The target is ferredoxin: MGDRWHVEVDRSVCIGSGMCVGTAPDGFTLDTARQSHPTHPETDAAEKILEAAESCPVEAITLTLLGSGEVVFPPED

The starting antibody Fv, with its heavy and light chains each numbered sequentially: VH: EVQLVESGGGLVKPGGSLRLSCAASGFTFITYVMHWVRQTPEKRLEWVATINGDGDYTYFPDSVKGRFTISRDNAKNSLYLQMNSLRAEDTAVYYCARNGVDEDGYYYLGMGVWGQGTTVTVSS VL: DIVMTQTPLSLSVTPGQPASISCKSSQRPRRKNRFLFLNWYLQKPGQSPQLLIYYVSNRASGVPDRFSGSGSGTDFTLKISRVEAEDVGVYYCMQALKRPHTFGGGTKVEIK

The predicted pose of the binder on its target:
């Protein structure tokens, strides 16, 4: 995909699963309390980053299009 | 090897206060979200509080919000529940609990480790 | 708050026979099929609760494969394929989809 995304992790719901780093090791890092952070908060769209967002057990990851702010993940209810 | 040991329970009058402690061992305490869950005399289980690893997010049900405070001391591997303005309905066995971890090392939202519990009785 | 309703309240099972416990939630998840935070716990006599199943169908470490969970939407089931004497106790479901996290009222399982 040619789009660029803003990647946000909601630390208020994060349980320190480790799944996002396991899925997209270049896109996320864990701090000393095992909280996930985007390595690059603004990045090129990547299938692994979407996969990490989709596999997060608590849906802590939000992806939006840079420029428009349109939500890429999570999908609307 | 992984252990959670609660203490601090006892008999207290309505309106009183009590502080529960939970000593953790056998795991890296700061990396886990921790919980308090209580079991009433009728054997109902009720979630009471949650705190994240570094302690900057805490959560409570409305039944205890404003009366109970959860905290942790990661240097001492200890979890605390401060209970104020106690009521008869707070009578329960109080458990501390840790989220579980799967075979691949991923943490999941589920109380995979429980302590033995400490009894709190609120009675005149 | 999400109310979790368990049925039956108790059951008495001949050893070696199957058992099934139902848990129904008063609200459905916002997204179909995404990490349904429905867990099952067993409290054996005189013990603390222990986790059996997390996220509907995943067995916790050390839980025998005779335990299985299933369900979707508002309806969830715990099955024990062959009840053994060590399986007696009270079974609780719990939802962690929305705060406050809430438990079912429990199902007592005993051997007859």

All structures and outcomes here are computed predictions, with no experimental confirmation.

Q: Heavy N52 only grazes target R11 and Q35, while light R30 forms a salt bridge with target D77. What is the expected affinity change for heavy N52→Q with light R30→Y?

A: An increase, and this variant becomes the current lead. Heavy Q52 hydrogen-bonds to the backbone of target R11, S12 and C14. Light Y30 makes no lasting contact, and heavy Y107 loses a hydrogen bond to target S17. Glutamine's extra reach may explain the gain, but this round cannot separate the swaps.

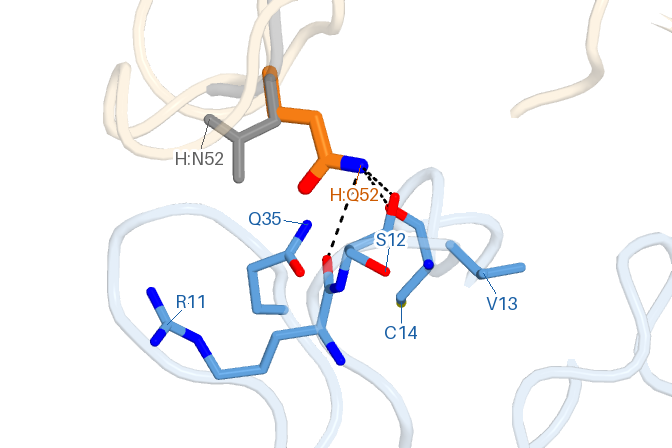
Heavy N52→Q beside target R11, S12, V13, C14 and Q35, with the old side chain gray, the new one orange and target residues blue. In every panel, a dashed line is a polar contact in that particular model; only those that persist from model to model count as bonds in the text.

Q: Heavy T31 rests against target R34. Assume heavy T31→S is introduced. Is binding predicted to drop?

A: No, it is predicted to stay about level, so the lead is unchanged. Serine keeps the contact, suggesting that threonine's methyl group adds little.

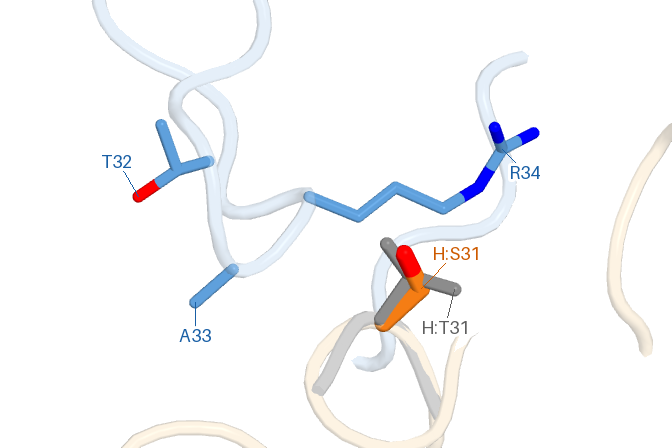
Heavy T31→S beside target T32, A33 and R34.

Q: Heavy T31 touches target R34, and heavy V33 touches target I15. Would heavy T31→S with heavy V33→I likely compromise the binder's hold?

A: Unlikely; the modelled hold stays about the same, and neither swap is kept. Both contacts persist, so the spot beside target I15 seems to accept a larger hydrophobic group without rewarding it.

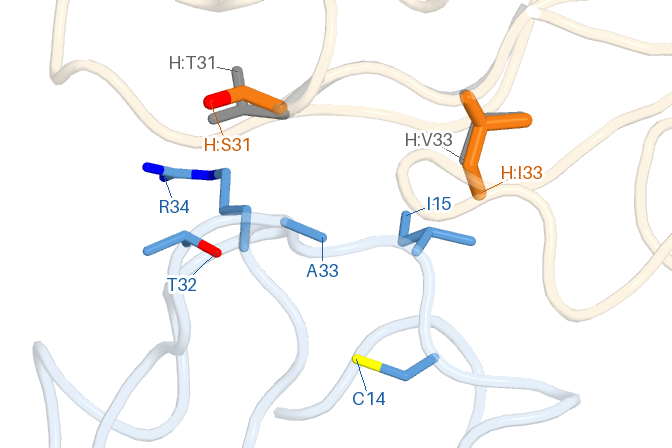
Heavy T31→S and V33→I with target C14, I15, T32, A33 and R34.

Q: The backbone of heavy G105, in CDR-H3, hydrogen-bonds to target R34. What affinity change is expected for heavy G105→P?

A: A large decrease, and the swap is dropped. The variant cannot be placed on the target with confidence. Proline restricts the backbone and lacks an amide hydrogen, so it may prevent a loop shape that glycine allows.

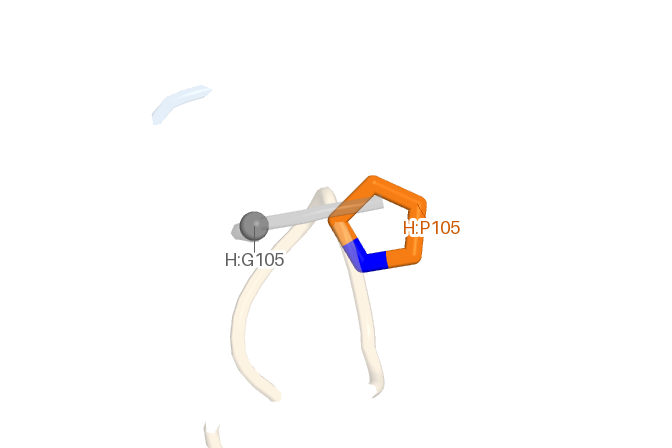
A close-up of heavy G105→P.

Q: Heavy Y57 lies against target R11 and S12, and light R31 hydrogen-bonds to the backbone of target D77. Assume heavy Y57→Q and light R31→K are introduced. Is binding predicted to drop?

A: Yes, it is predicted to drop sharply, and the lead stands. Heavy Q57 touches only target S12, light K31 rests on target E59 instead of bonding to D77, and heavy Q52 loses its bond to target S12. Either swap, or both, could be responsible.

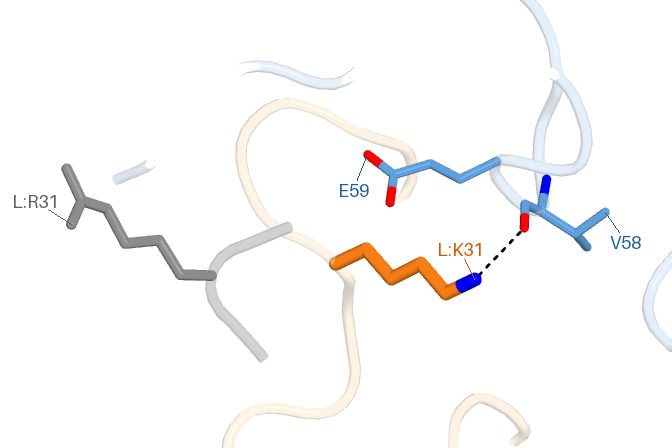
Light R31→K near target V58 and E59, with the old binder laid onto the new pose.

Q: Heavy T31 contacts target R34, and heavy Q52 bonds to the backbone of target R11, S12 and C14. Would heavy T31→S with heavy Q52→N likely compromise the hold?

A: Yes, the predicted hold suffers badly, and neither swap is kept. No reliable binding arrangement emerges. Since heavy T31→S alone is neutral, suspicion falls on asparagine, which is one carbon shorter than glutamine and probably cannot reach the target backbone as well.

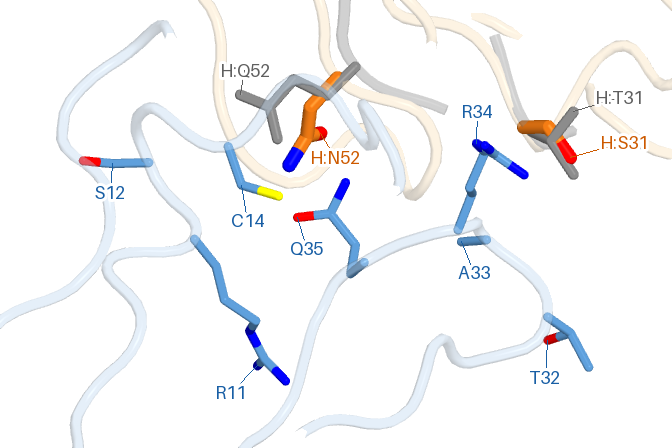
Heavy Q52→N and T31→S with target R11, S12, C14, T32, A33, R34 and Q35.

Q: Heavy Y57 leans on target R11 and S12, while light N33 just brushes target P57 and E59. What is the expected affinity change for heavy Y57→N with light N33→H?

A: A decrease, so the lead stays. Light H33 hydrogen-bonds to target E59 and touches target F73 and P75. However, heavy N57 gives up target R11, and heavy D54 leaves target A33. The heavy-chain losses may outweigh the new contacts, though neither swap is isolated.

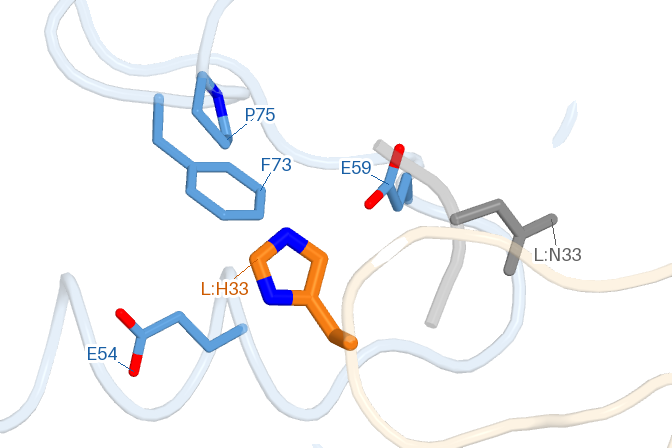
Light N33→H near target E54, E59, F73 and P75, with the old binder laid onto the new pose.

Q: Heavy I30, in CDR-H1, sits against target A33. Assume heavy I30→F is introduced. Is binding predicted to drop?

A: Yes, it is predicted to drop, and isoleucine stays. Phenylalanine still touches target A33, and heavy Y107 even regains a hydrogen bond to target S17, so the contacts do not explain the result.

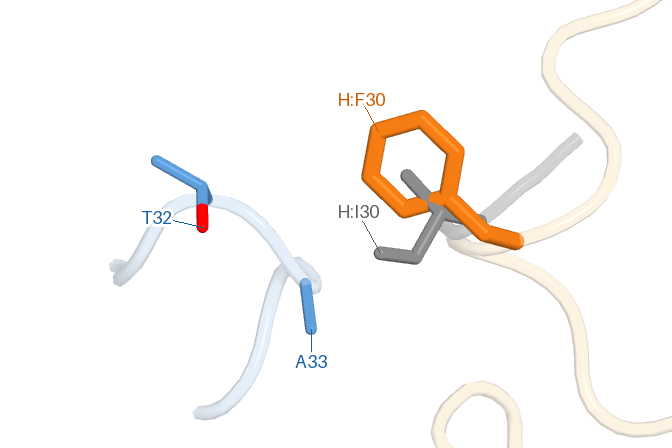
Heavy I30→F beside target T32 and A33.

Q: Light F37, in CDR-L1, presses on target P57 and V58. Would light F37→I likely compromise the hold?

A: Unlikely; the hold is predicted to tighten, and the swap joins the current lead. Light I37 only skims those two residues, while light R34 gains a salt bridge with target E59. The smaller side chain may let the loop settle more favorably.

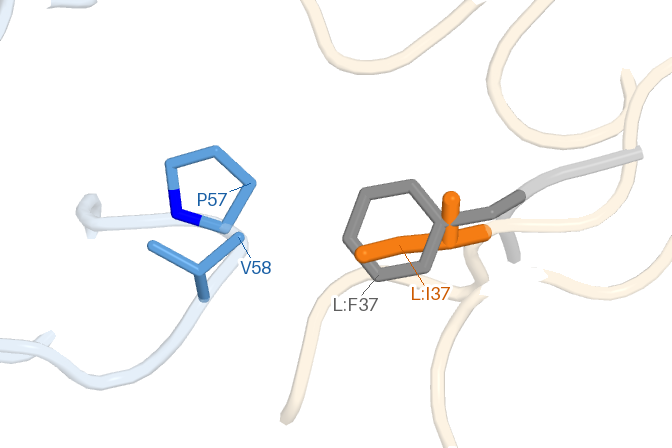
Light F37→I beside target P57 and V58.

Q: Heavy Y107 lies against target G16 and R34, and its backbone hydrogen-bonds to target S17. What affinity change is expected for heavy Y107→K?

A: A large decrease, leaving the lead as it is. The modelled complex is too uncertain to show contacts. Losing the ring while bringing a positive charge near target R34 is a plausible cause.

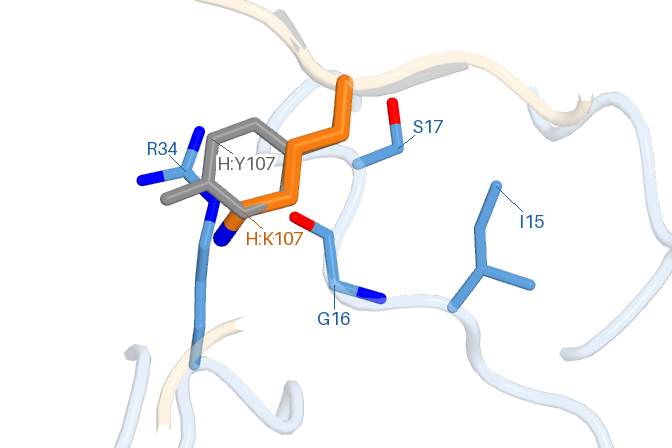
Heavy Y107→K with target I15, G16, S17 and R34, the variant laid onto the earlier design's pose.

Q: Heavy Y57, in CDR-H2, spans target R11 and S12. Assume heavy Y57→L is introduced. Is binding predicted to drop?

A: Yes, a drop is predicted, and tyrosine stays. Leucine touches only target R11. Light R99 gains a bond to the backbone of target S12, but heavy Q52 loses its own, and heavy D54 leaves target A33. Glutamine, asparagine and leucine each keep just one of tyrosine's two partners, suggesting that covering both takes a broad ring.

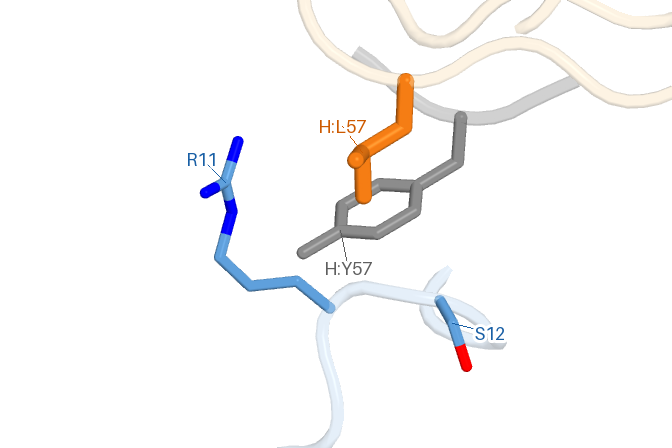
Heavy Y57→L beside target R11 and S12.

Q: Heavy L109 scarcely reaches target I15 and V58, while light F35 covers target S55, C56 and P57. Would heavy L109→I with light F35→W likely compromise the hold?

A: Yes, the computed hold weakens, and both swaps are set aside. Heavy I109 now sits against target I15 and V58. Light W35 bonds to the backbone of target E54 and keeps target S55 and P57, but loses C56. These mostly added contacts do not explain the decline, and neither swap can be singled out.

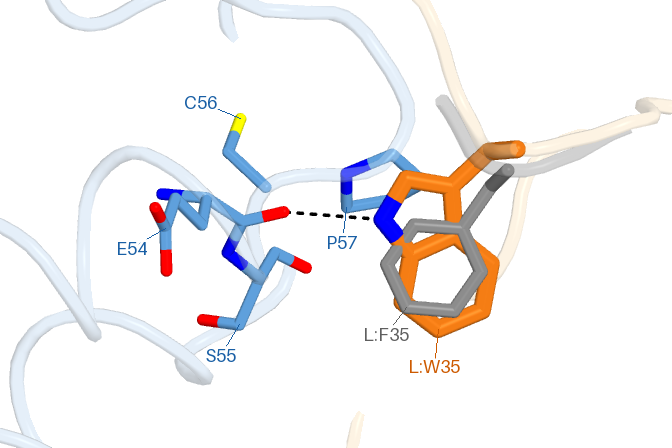
Light F35→W beside target E54, S55, C56 and P57.

Q: Heavy Y107 meets target G16 and R34 and bonds through its backbone to target S17. What is the expected affinity change for heavy Y107→Q?

A: A decrease, so the lead is unchanged. Glutamine keeps one backbone bond to target S17 but loses the packing. That suggests the ring matters, while the milder loss than with lysine fits an added penalty for positive charge.

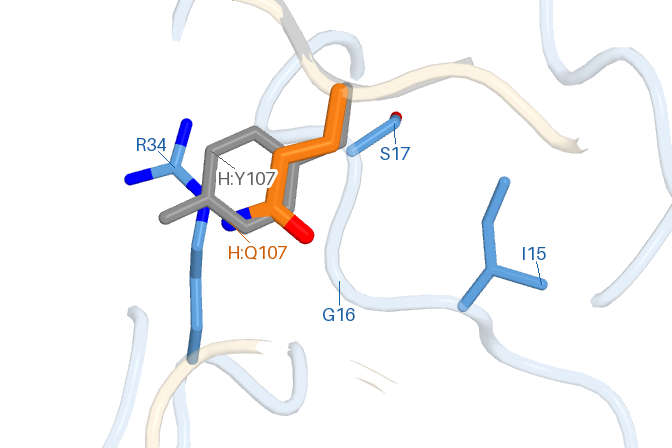
Heavy Y107→Q beside target I15, G16, S17 and R34.

Q: Light R31 forms salt bridges with target E59 and D77 and touches target P74. Assume light R31→S is introduced. Is binding predicted to drop?

A: Yes, it is predicted to fall, and arginine stays. Serine only hydrogen-bonds to target E59, and light R34 loses its salt bridge there. Light K32 picks up target E59 and P74, and light N33 bonds to target C56, but these contacts apparently cannot replace the charge pairs.

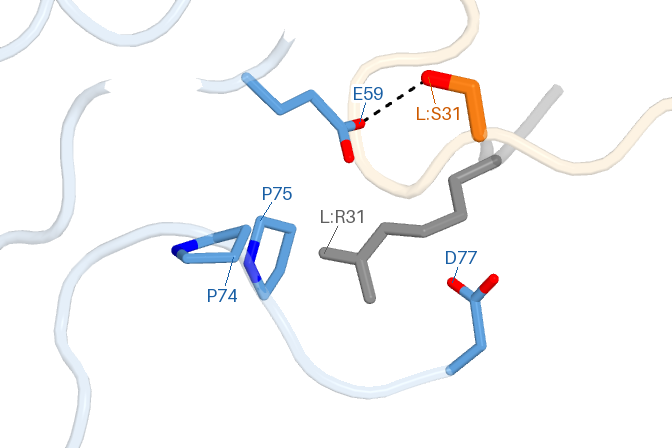
Light R31→S beside target E59, P74, P75 and D77.

Q: Light R34 lies against target E59 and forms a salt bridge with it. Would light R34→I likely compromise the hold?

A: Yes, the hold is expected to loosen, and the swap is dropped. Isoleucine finds no stable contact, probably because a short, nonpolar side chain offers little to this acidic patch.

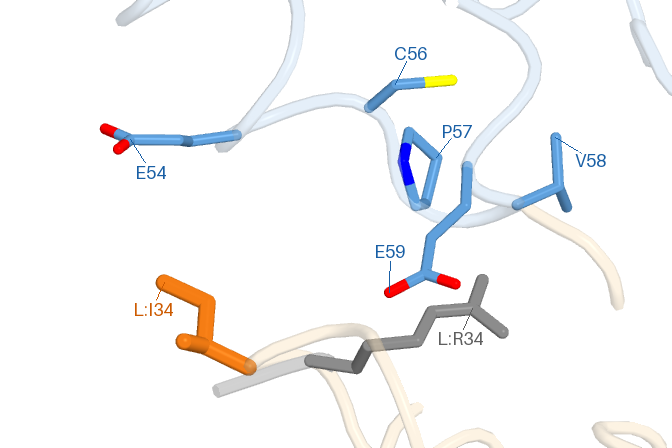
Light R34→I beside target E54, C56, P57, V58 and E59.

The best design overall carries heavy N52→Q, light R30→Y and light F37→I. It is predicted to bind far better than the start, with moderate confidence in the modelled interface.

Its sequence is: VH: EVQLVESGGGLVKPGGSLRLSCAASGFTFITYVMHWVRQTPEKRLEWVATIQGDGDYTYFPDSVKGRFTISRDNAKNSLYLQMNSLRAEDTAVYYCARNGVDEDGYYYLGMGVWGQGTTVTVSS VL: DIVMTQTPLSLSVTPGQPASISCKSSQRPYRKNRFLILNWYLQKPGQSPQLLIYYVSNRASGVPDRFSGSGSGTDFTLKISRVEAEDVGVYYCMQALKRPHTFGGGTKVEIK

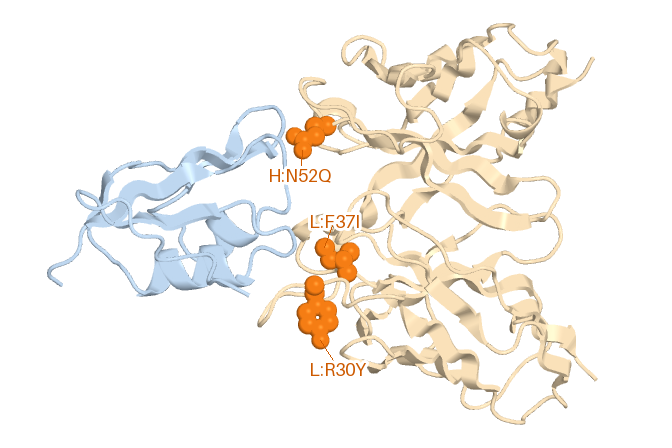
The whole final complex, with the target pale blue, the binder pale orange and the side chains that differ from the start as orange spheres.

Around the target loop from R11 to S17, the predictions favor glutamine at heavy 52 to reach the backbone, tyrosine rings at heavy 57 and 107 for packing, and glycine over proline at heavy 105. Heavy D54 and D56 pair with target R11, and heavy Y59 and Y106 add contacts, though these four go untested. Near target E59 and D77, they favor long, positive arginines at light 31 and 34. Beside target P57, they prefer isoleucine to phenylalanine at light 37, with light F35 and Y55 supplying aromatic contacts.

Heavy 31 and 33 appear to tolerate conservative swaps. The predictions argue against a bulky ring at heavy 30, removing the rings at heavy 57 or 107, and neutralizing light 31 or 34.